Client: My target is a family 2 glycosyl transferase: MELSVIVPSWGLTALLRSCLLQLEHALARTQLGKTCVVVVVDNGTAIPYLADDLAPPHVRIVRLDLRHSFSAACNRGARELAAARYLFLNNDVLLHPDALVEMLEIFRDHKVGICGTRLVLPDDTIQHCGVRFDAGERGPYHQDHGRRSAIVSRATTFPQAVTAAAMMIDHAAFNALNGFDETFPFGYEDVDLCLRARQLGIRIACGQRRDSLHLESTSDRRPDRHKASRKLFFERWRGRYTIDGDESG

The starting nanobody is: QVQLVESGGGMVQPGGSLRLSCAASGFTLRESFMSWVRRAPGKGPEWVSTIIAETDKAYYADSVKGRFTISRDNAKNTLYLQMNSLKPEDTALYYCARSLIFTPKLGEYDHWGQGTQVTVSS

Structure prediction before any mutation:
């Protein structure tokens, strides 16, 4: 397997199906064919997902009996099949058809171990195009969040972190990092993974050439779990990342 | 072969309503991102609304929010645009369009209908 796409999902069958349809178009552009697999991690949904209800073909479903953390679901999906690369993809991300080709080109051309892609909201403003770090209490934040995507440079960037909403990672990098840290209840696990990667000298890129859509679900936030993850993140990382933030909005 | 055929246009007075239809054939409408785009006399195309594939989520240009509603009937393979509180500025040729990706204002459409004329005048 050249690529395993891991889609952790809970509820919203219609949204998952839309995500998978968009993913199929993006995978077709890669010309990987049968060397790619899509692994849907059914994270304890009340009515289990069925492969026949999901498009496209080649979807493998791994069902968890209870709802687990994002990290646990992603790690379980990665263990289902070994691949040269993994793509972690949220069920509310609609990839641009050229997004995966761009990420694969970046791995080839820039010798990185982790690569993200630009995500926009329905109003064409940036949700994610890389993570920057402020000194104060904010710490990590999405660079250029809220700016119009069309006016922000399309050149590949090399941020300290990218979101796991759409993250491609080499097998060697993921294995050396021992995957996502499952002690994060909700949020910050992607930034933690990227900072651990940087400590090992693994480079991180973000593709900017195309806009992929992040529909963003606030219903799954879990404020208590997010607060716990934030506390763990700062206990581990405060003072141990480069300050490269920009306070401009 | 993919085909999109719009209907339901016509003349109405300001404040009136119209419902546009777009009959799709050669593909399953639910599986595509479907949009309404309009072209006023002497102007370029203006995005109006998009409904997201496989979902009921929809979004609108600011100029039509609260007045227009996009919907689809999957059993009839038909897209709709309900237009209420029509204004003279809404006068345009209305197209339905299919796109591979979701980009509400700058979509890359791979198929278009022939359009249906809406005229709002007193």
């Amino acid at each position: 397997m050249e690529l395993s796409v891991i889609v952790p999902s809970w509820g919203l069958t219609a949204l998952l199906r839309s995500c998978l349809l968009q993913l199929e178009h993006a995978l077709a552009r890669t010309q990987l064919g049968k060397t790619c697999v899509v692994v849907v991690v059914d994270n304890g949904t009340a009515i289990p997902y069925l492969a026949d209800d999901l498009a496209p073909p080649h979807v493998r479903i791994v069902r968890l009996d209870l709802r687990h953390s994002f990290s646990a679901a992603c790690n379980r999906g990665a263990r289902e099949l070994a691949a040269a690369r993994y793509l972690f993809l949220n069920n509310d991300v609609l990839l641009h058809p050229d997004a995966l080709v761009e990420m694969l080109e970046i791995f080839r051309d820039h010798k990185v171990g982790i690569c993200g892609t630009r995500l926009v909201l329905p109003d064409d403003t940036i949700q994610h195009c890389g993570v920057r770090f402020d000194a104060g209490e904010r710490g990590p934040y999405h660079q250029d969040h809220g700016r119009r995507s069309a006016i922000v440079s399309r050149a590949t960037t090399f941020p300290q972190a990218v979101t796991a909403a759409a993250m491609m990672i080499d097998h060697a990098a993921f294995n050396a990092l021992n995957g996502f840290d499952e002690t994060f209840p909700f949020g910050y696990e992607d930034v933690d993974l990227c900072l651990r990667a940087r400590q090992l000298g693994i480079r991180i890129a973000c593709g900017q050439r195309r806009d992929s859509l992040h529909l963003e679900s606030t219903s799954d936030r879990r404020p208590d779990r997010h607060k716990a993850s934030r506390k763990l993140f700062f206990e581990r990382w405060r003072g141990r990342y480069t300050i490269d933030g920009d306070e401009s909005g | 072969q993919v085909q999109l055929v719009e209907s339901g246009g016509g003349m109405v007075q300001p404040g009136g309503s119209l419902r546009l239809s777009c009959a799709a054939s050669g593909f399953t409408l639910r599986e595509s991102f479907m949009s309404w785009v309009r072209r006023a006399p002497g102007k370029g195309p203006e995005w109006v609304s998009t409904i997201i594939a496989e979902t009921d989520k929809a979004y609108y240009a600011d100029s039509v929010k609260g007045r227009f509603t996009i919907s689809r009937d999957n059993a009839k393979n038909t897209l709709y645009l309900q237009m209420n509180s029509l204004k003279p500025e809404d006068t345009a040729l209305y197209y339905c369009a299919r796109s591979l990706i979701f980009t509400p204002k700058l979509g890359e459409y791979d198929h278009w209908g022939q359009g249906t004329q809406v005229t709002v005048s007193s």

How does it sit?

Consultant: All the structures and binding effects here are predictions, and none is a measurement. Numbering runs sequentially along each chain, without an antibody scheme.

The binder's CDR2 meets a target helix, where Ala53 hydrogen-bonds through its backbone to target Ser18 and Glu54 forms a salt bridge with target Arg17. In CDR1, Phe33 rests against target Gln22 and Leu94. In CDR3, the Leu100 backbone hydrogen-bonds to that same Gln22, while Ile101 and Phe102 lie against target loops.

Client: What does F102V+P104I do?

Consultant: Binder Phe102 contacts target Pro122 and Leu213, and Pro104 grazes target Pro122 and Asp124. The mutant scores about level with the start, which stays. Val102 meets target Leu94 and Leu213, Ile104 meets target Asp124, and binder Lys105 gains a salt bridge to target Asp211. These may simply offset the lost Pro122 contact.

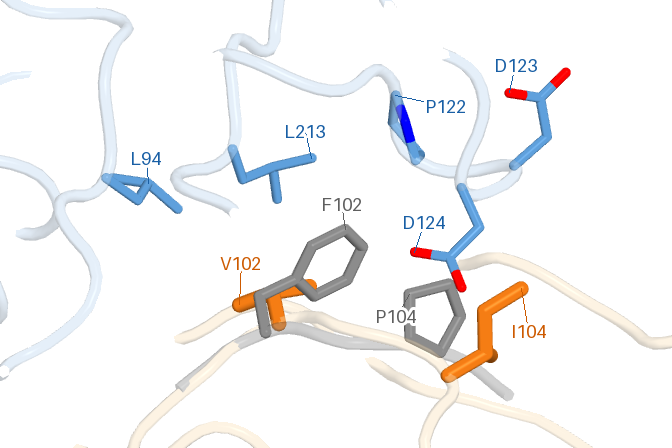
F102V+P104I is shown with old side chains gray, new ones orange and target residues, including Leu94, Pro122, Asp124 and Leu213, blue. Dashes in these pictures mark polar contacts in a single prediction; only those that persist from model to model count as bonds in the text.

Client: And E54D?

Consultant: Besides its salt bridge, binder Glu54 lies against target Arg17 and Ser18. Shortening it is predicted to impair binding, and the mutant has no reliable placement. Negative charge alone seems insufficient here.

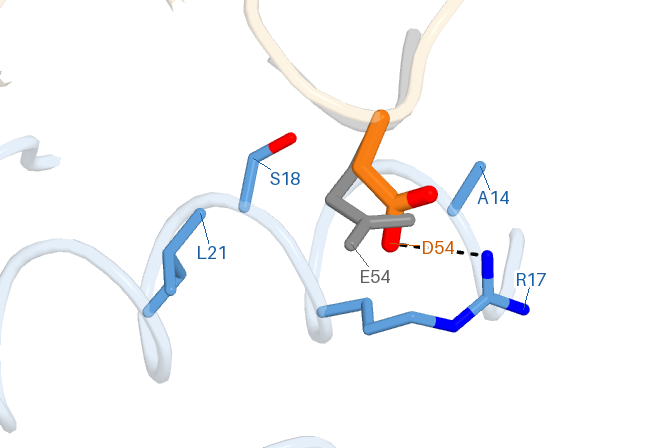
E54D appears beside target Ala14, Arg17, Ser18 and Leu21.

Client: What about I52N?

Consultant: Ile52 in CDR2 rests on target Leu215. The mutant scores below the start, with an uncertain pose. A polar amide is probably a poor partner for that leucine.

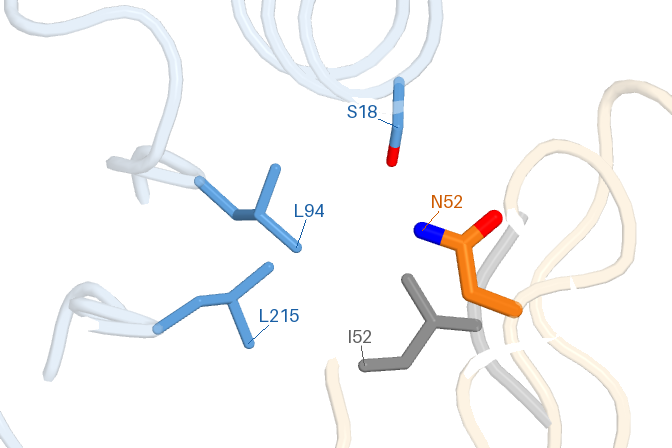
I52N is laid onto the earlier pose near target Ser18, Leu94 and Leu215.

Client: How does Y59G+I101P fare?

Consultant: Tyr59 in CDR2 brushes target Pro122, and binder Ile101 sits against target His96 and Pro97. The pair is a predicted loss, with no dependable pose. Glycine removes a ring and proline constrains the backbone, so either could be responsible.

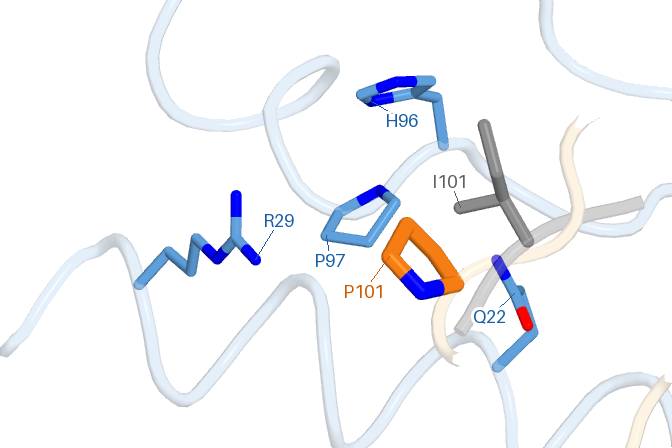
I101P is shown with target Gln22, Arg29, His96 and Pro97.

Client: And R30Q+T55N?

Consultant: Arg30 in CDR1 lies near the similarly charged target Arg17, while Thr55 in CDR2 skims target Ala14, Leu15 and Ser18. This mutant is inferior to the start by the score, and its placement is unclear. Removing a repulsion might be expected to help, so the contacts do not explain the result.

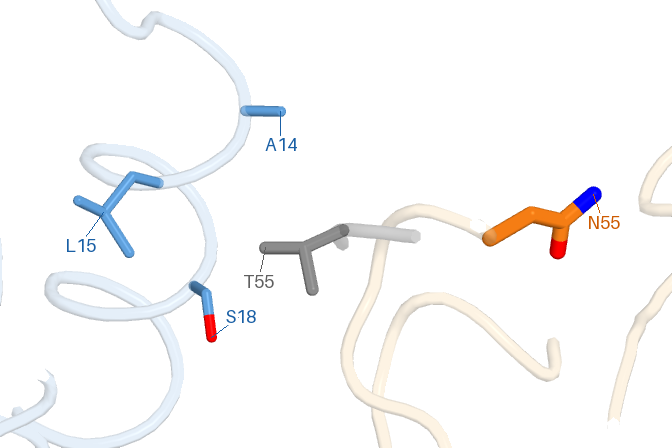
T55N is overlaid on the earlier pose beside target Ala14, Leu15 and Ser18.

Client: What happens with A53Y?

Consultant: Binder Ala53 makes the backbone bond to target Ser18. Tyrosine scores below it and leaves the pose unresolved. The ring may be too bulky so close to the helix.

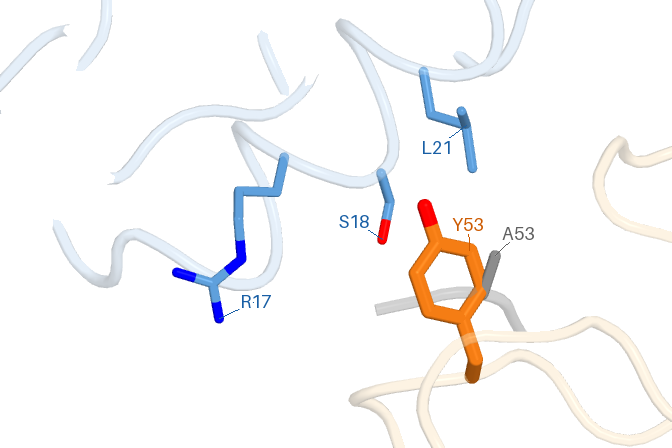
A53Y appears with target Arg17, Ser18 and Leu21.

Client: What about E54R+T55R+I101P?

Consultant: Binder Glu54 pairs with target Arg17, Thr55 grazes the same helix, and Ile101 meets target His96 and Pro97. The result is a predicted loss against the start, without a trustworthy pose. The arginines may repel Arg17, though I101P also appears in another losing mutant.

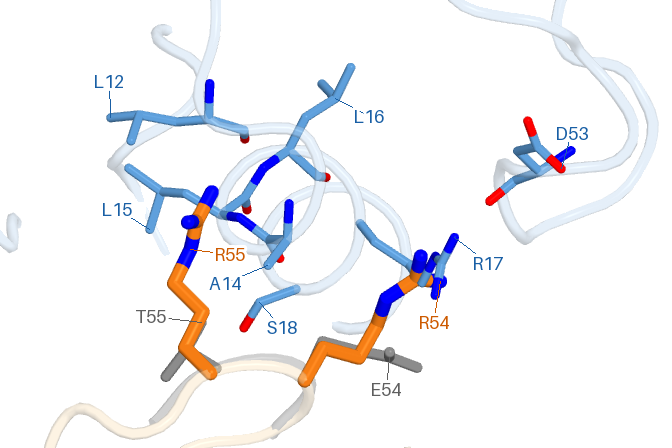
E54R+T55R is laid onto the earlier pose near target Ala14, Leu15, Arg17 and Ser18.

Client: And T55K+F102L+P104I?

Consultant: Binder Thr55 lightly touches the helix, Phe102 contacts target Pro122 and Leu213, and Pro104 skims target Pro122 and Asp124. Together the mutations are predicted to impair binding. No clear pose emerges, and their effects cannot be separated.

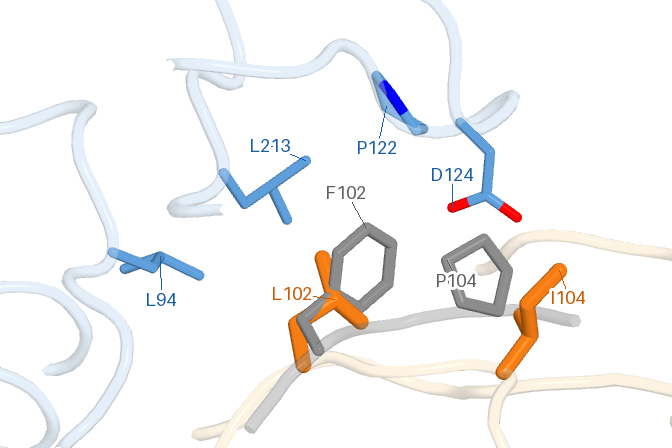
F102L+P104I is overlaid on the earlier pose with target Leu94, Pro122, Asp124 and Leu213.

Client: What does P104S do alone?

Consultant: Binder Pro104 has only glancing contact with target Pro122 and Asp124. Serine is inferior by the score, and the mutant cannot be placed confidently. Added loop flexibility is one possible cause, although the earlier Ile104 mutant suggests proline is not essential.

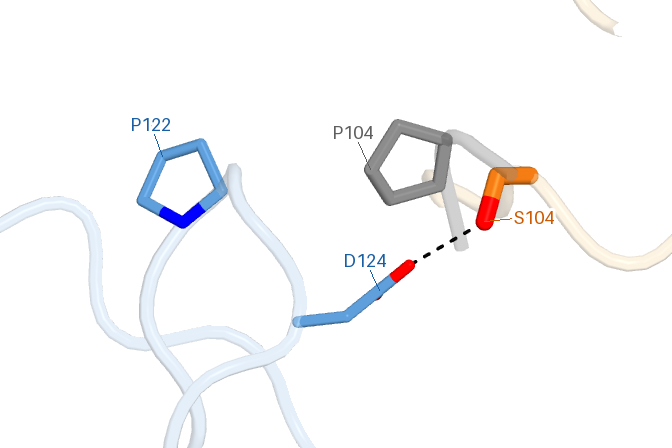
P104S is shown beside target Pro122 and Asp124.

Client: How about E54F+F102V?

Consultant: Binder Glu54 holds the salt bridge to target Arg17, and Phe102 lies on target Pro122 and Leu213. This is a predicted gain and becomes the best design so far. Phe54 spreads across target Ala14, Arg17 and Leu21, while Val102 keeps the Leu213 contact. Nonpolar packing along the helix may outweigh the salt bridge, but neither mutation is tested alone.

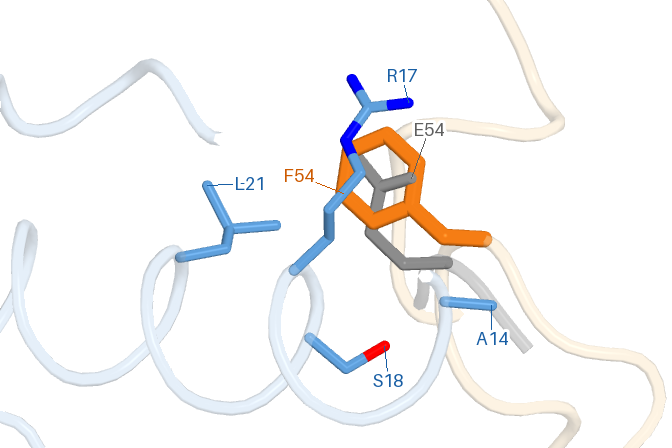
E54F appears with target Ala14, Arg17, Ser18 and Leu21.

Client: What does P104R do on that design?

Consultant: Binder Pro104 now rests against target Asp124. The score is essentially unchanged, so proline stays. Arg104 forms a salt bridge with Asp124 and a hydrogen bond to the target's Pro122 backbone, and binder Ile101 picks up target Gln22. The cost of desolvating and ordering an arginine may cancel these additions.

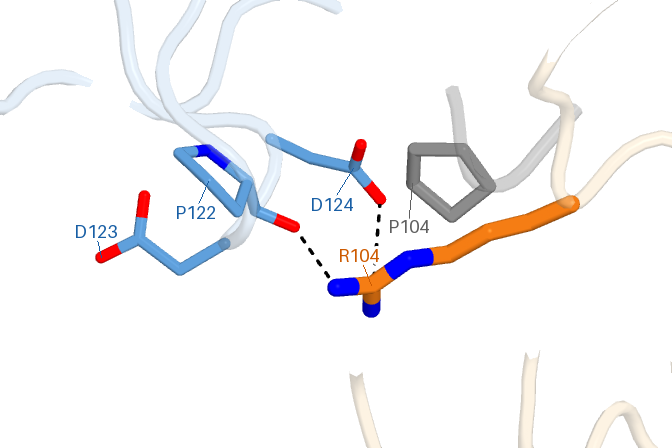
P104R is shown with target Pro122, Asp123 and Asp124.

Client: And F54T?

Consultant: Binder Phe54 covers target Ala14, Arg17 and Leu21. The mutant roughly ties with the best design so far, which keeps Phe54. Thr54 hydrogen-bonds to the Ala14 backbone and touches Arg17, which gains a salt bridge from binder Glu31. Polar contacts can apparently substitute for the ring.

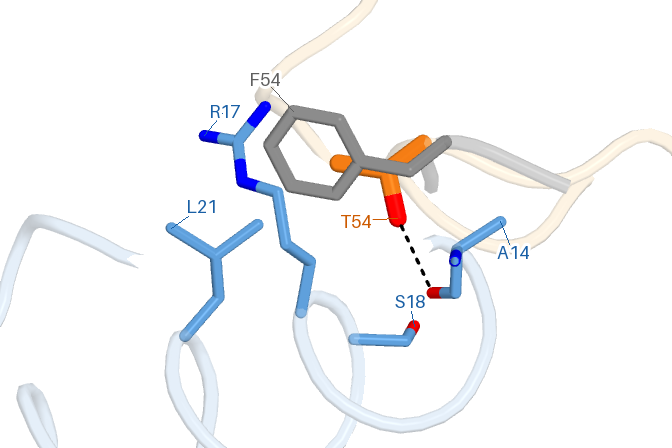
F54T appears beside target Ala14, Arg17, Ser18 and Leu21.

Client: What about A53N?

Consultant: Binder Ala53 still bonds through its backbone to target Ser18. Asparagine scores below the best design so far. It touches and hydrogen-bonds to Ser18, but that may be a poor exchange for the close backbone approach a compact residue allows.

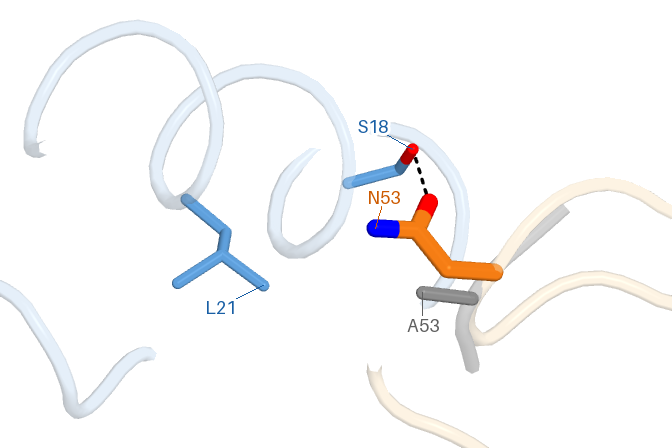
A53N is shown with target Ser18 and Leu21.

Client: How does R30I+A53P+V102F fare?

Consultant: Binder Arg30 has no persistent contact here, Ala53 bonds to target Ser18, and Val102 touches target Leu213. The mutant is superior by the score, so all three mutations carry forward. Pro53 keeps the backbone bond and adds target Leu21, the restored Phe102 regains target Pro122, and Ile30 finds no steady partner. The extra nonpolar packing plausibly helps, though no single mutation can take the credit.

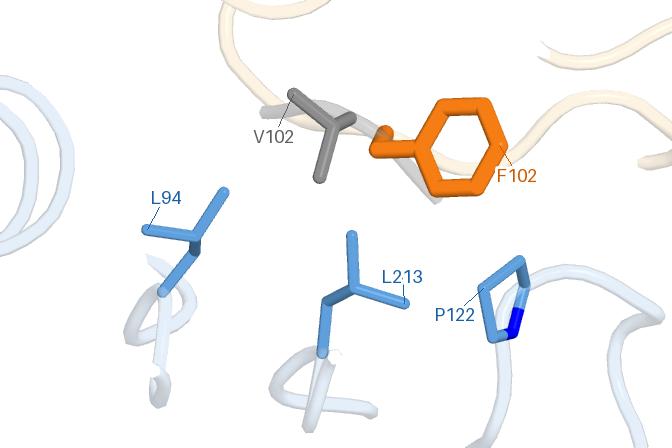
V102F appears with target Leu94, Pro122 and Leu213.

Client: And F33N?

Consultant: Binder Phe33 lies against target Gln22 and Leu94. Replacing it is a predicted loss, so it stays. Asn33 hydrogen-bonds to Gln22 but gives up Leu94, which binder Ile52 now touches. That apparently fails to replace the ring's packing.

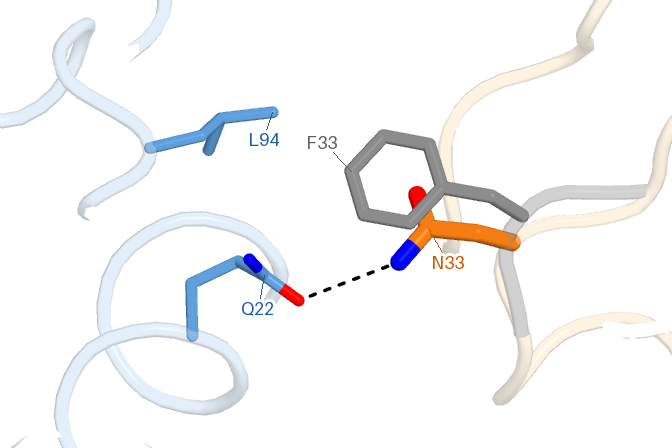
F33N is shown beside target Gln22 and Leu94.

Client: What does P104R do in the present background?

Consultant: Binder Pro104 again rests on target Asp124. Here the mutation is predicted to improve binding, and it is kept. Arg104 makes the same Asp124 salt bridge and Pro122 backbone bond as before. The restored Phe102 might position the loop more favorably, but the contacts do not settle why the outcomes differ.

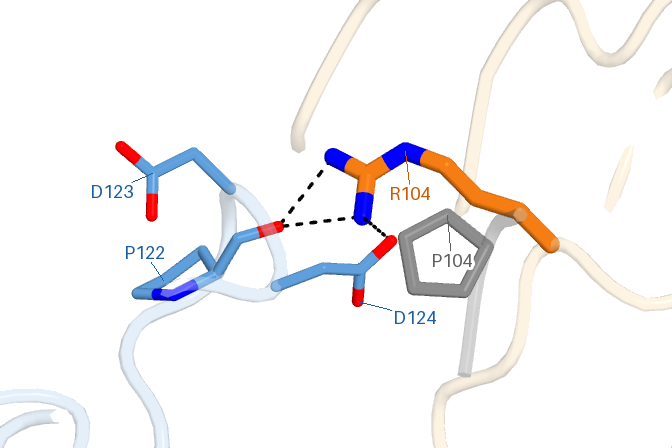
P104R appears beside target Pro122, Asp123 and Asp124.

Client: Which design is best overall?

Consultant: It is the one carrying R30I+A53P+E54F+P104R: QVQLVESGGGMVQPGGSLRLSCAASGFTLIESFMSWVRRAPGKGPEWVSTIIPFTDKAYYADSVKGRFTISRDNAKNTLYLQMNSLKPEDTALYYCARSLIFTRKLGEYDHWGQGTQVTVSS

It scores far above the start, and its predicted interface is moderately confident.

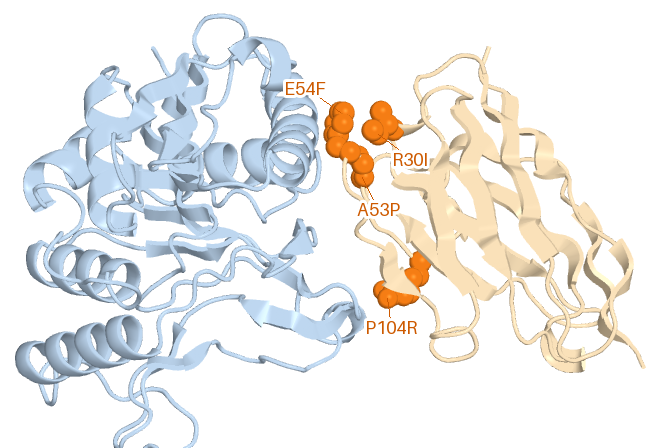
The final complex has the target pale blue, the binder pale orange and side chains that differ from the start as orange spheres.

Client: So what does this target want from a binder?

Consultant: The predictions favor nonpolar packing supported by well-placed polar bonds. Along the target helix, they favor a compact binder residue at 53, such as proline, that keeps the backbone bond to Ser18, with phenylalanine or threonine at 54. Binder Phe33 suits target Gln22 and Leu94, and the Leu100 backbone also bonds to Gln22.

On the target loops, they favor binder Ile101 against His96 and Pro97, and Phe102 against Pro122 and Leu213, though valine is tolerated there. Binder Arg104 can pair with target Asp124, with a predicted benefit that depends on the background. In the final model, binder Tyr59 also covers target Pro122 and Leu215, and Lys57 hydrogen-bonds to target Ser217.

They disfavor asparagine at binder positions 33, 52 and 53, tyrosine at 53, aspartate at 54 and serine at 104. Proline at 101 and replacements for Thr55 also look risky, but that evidence comes only from combined mutations.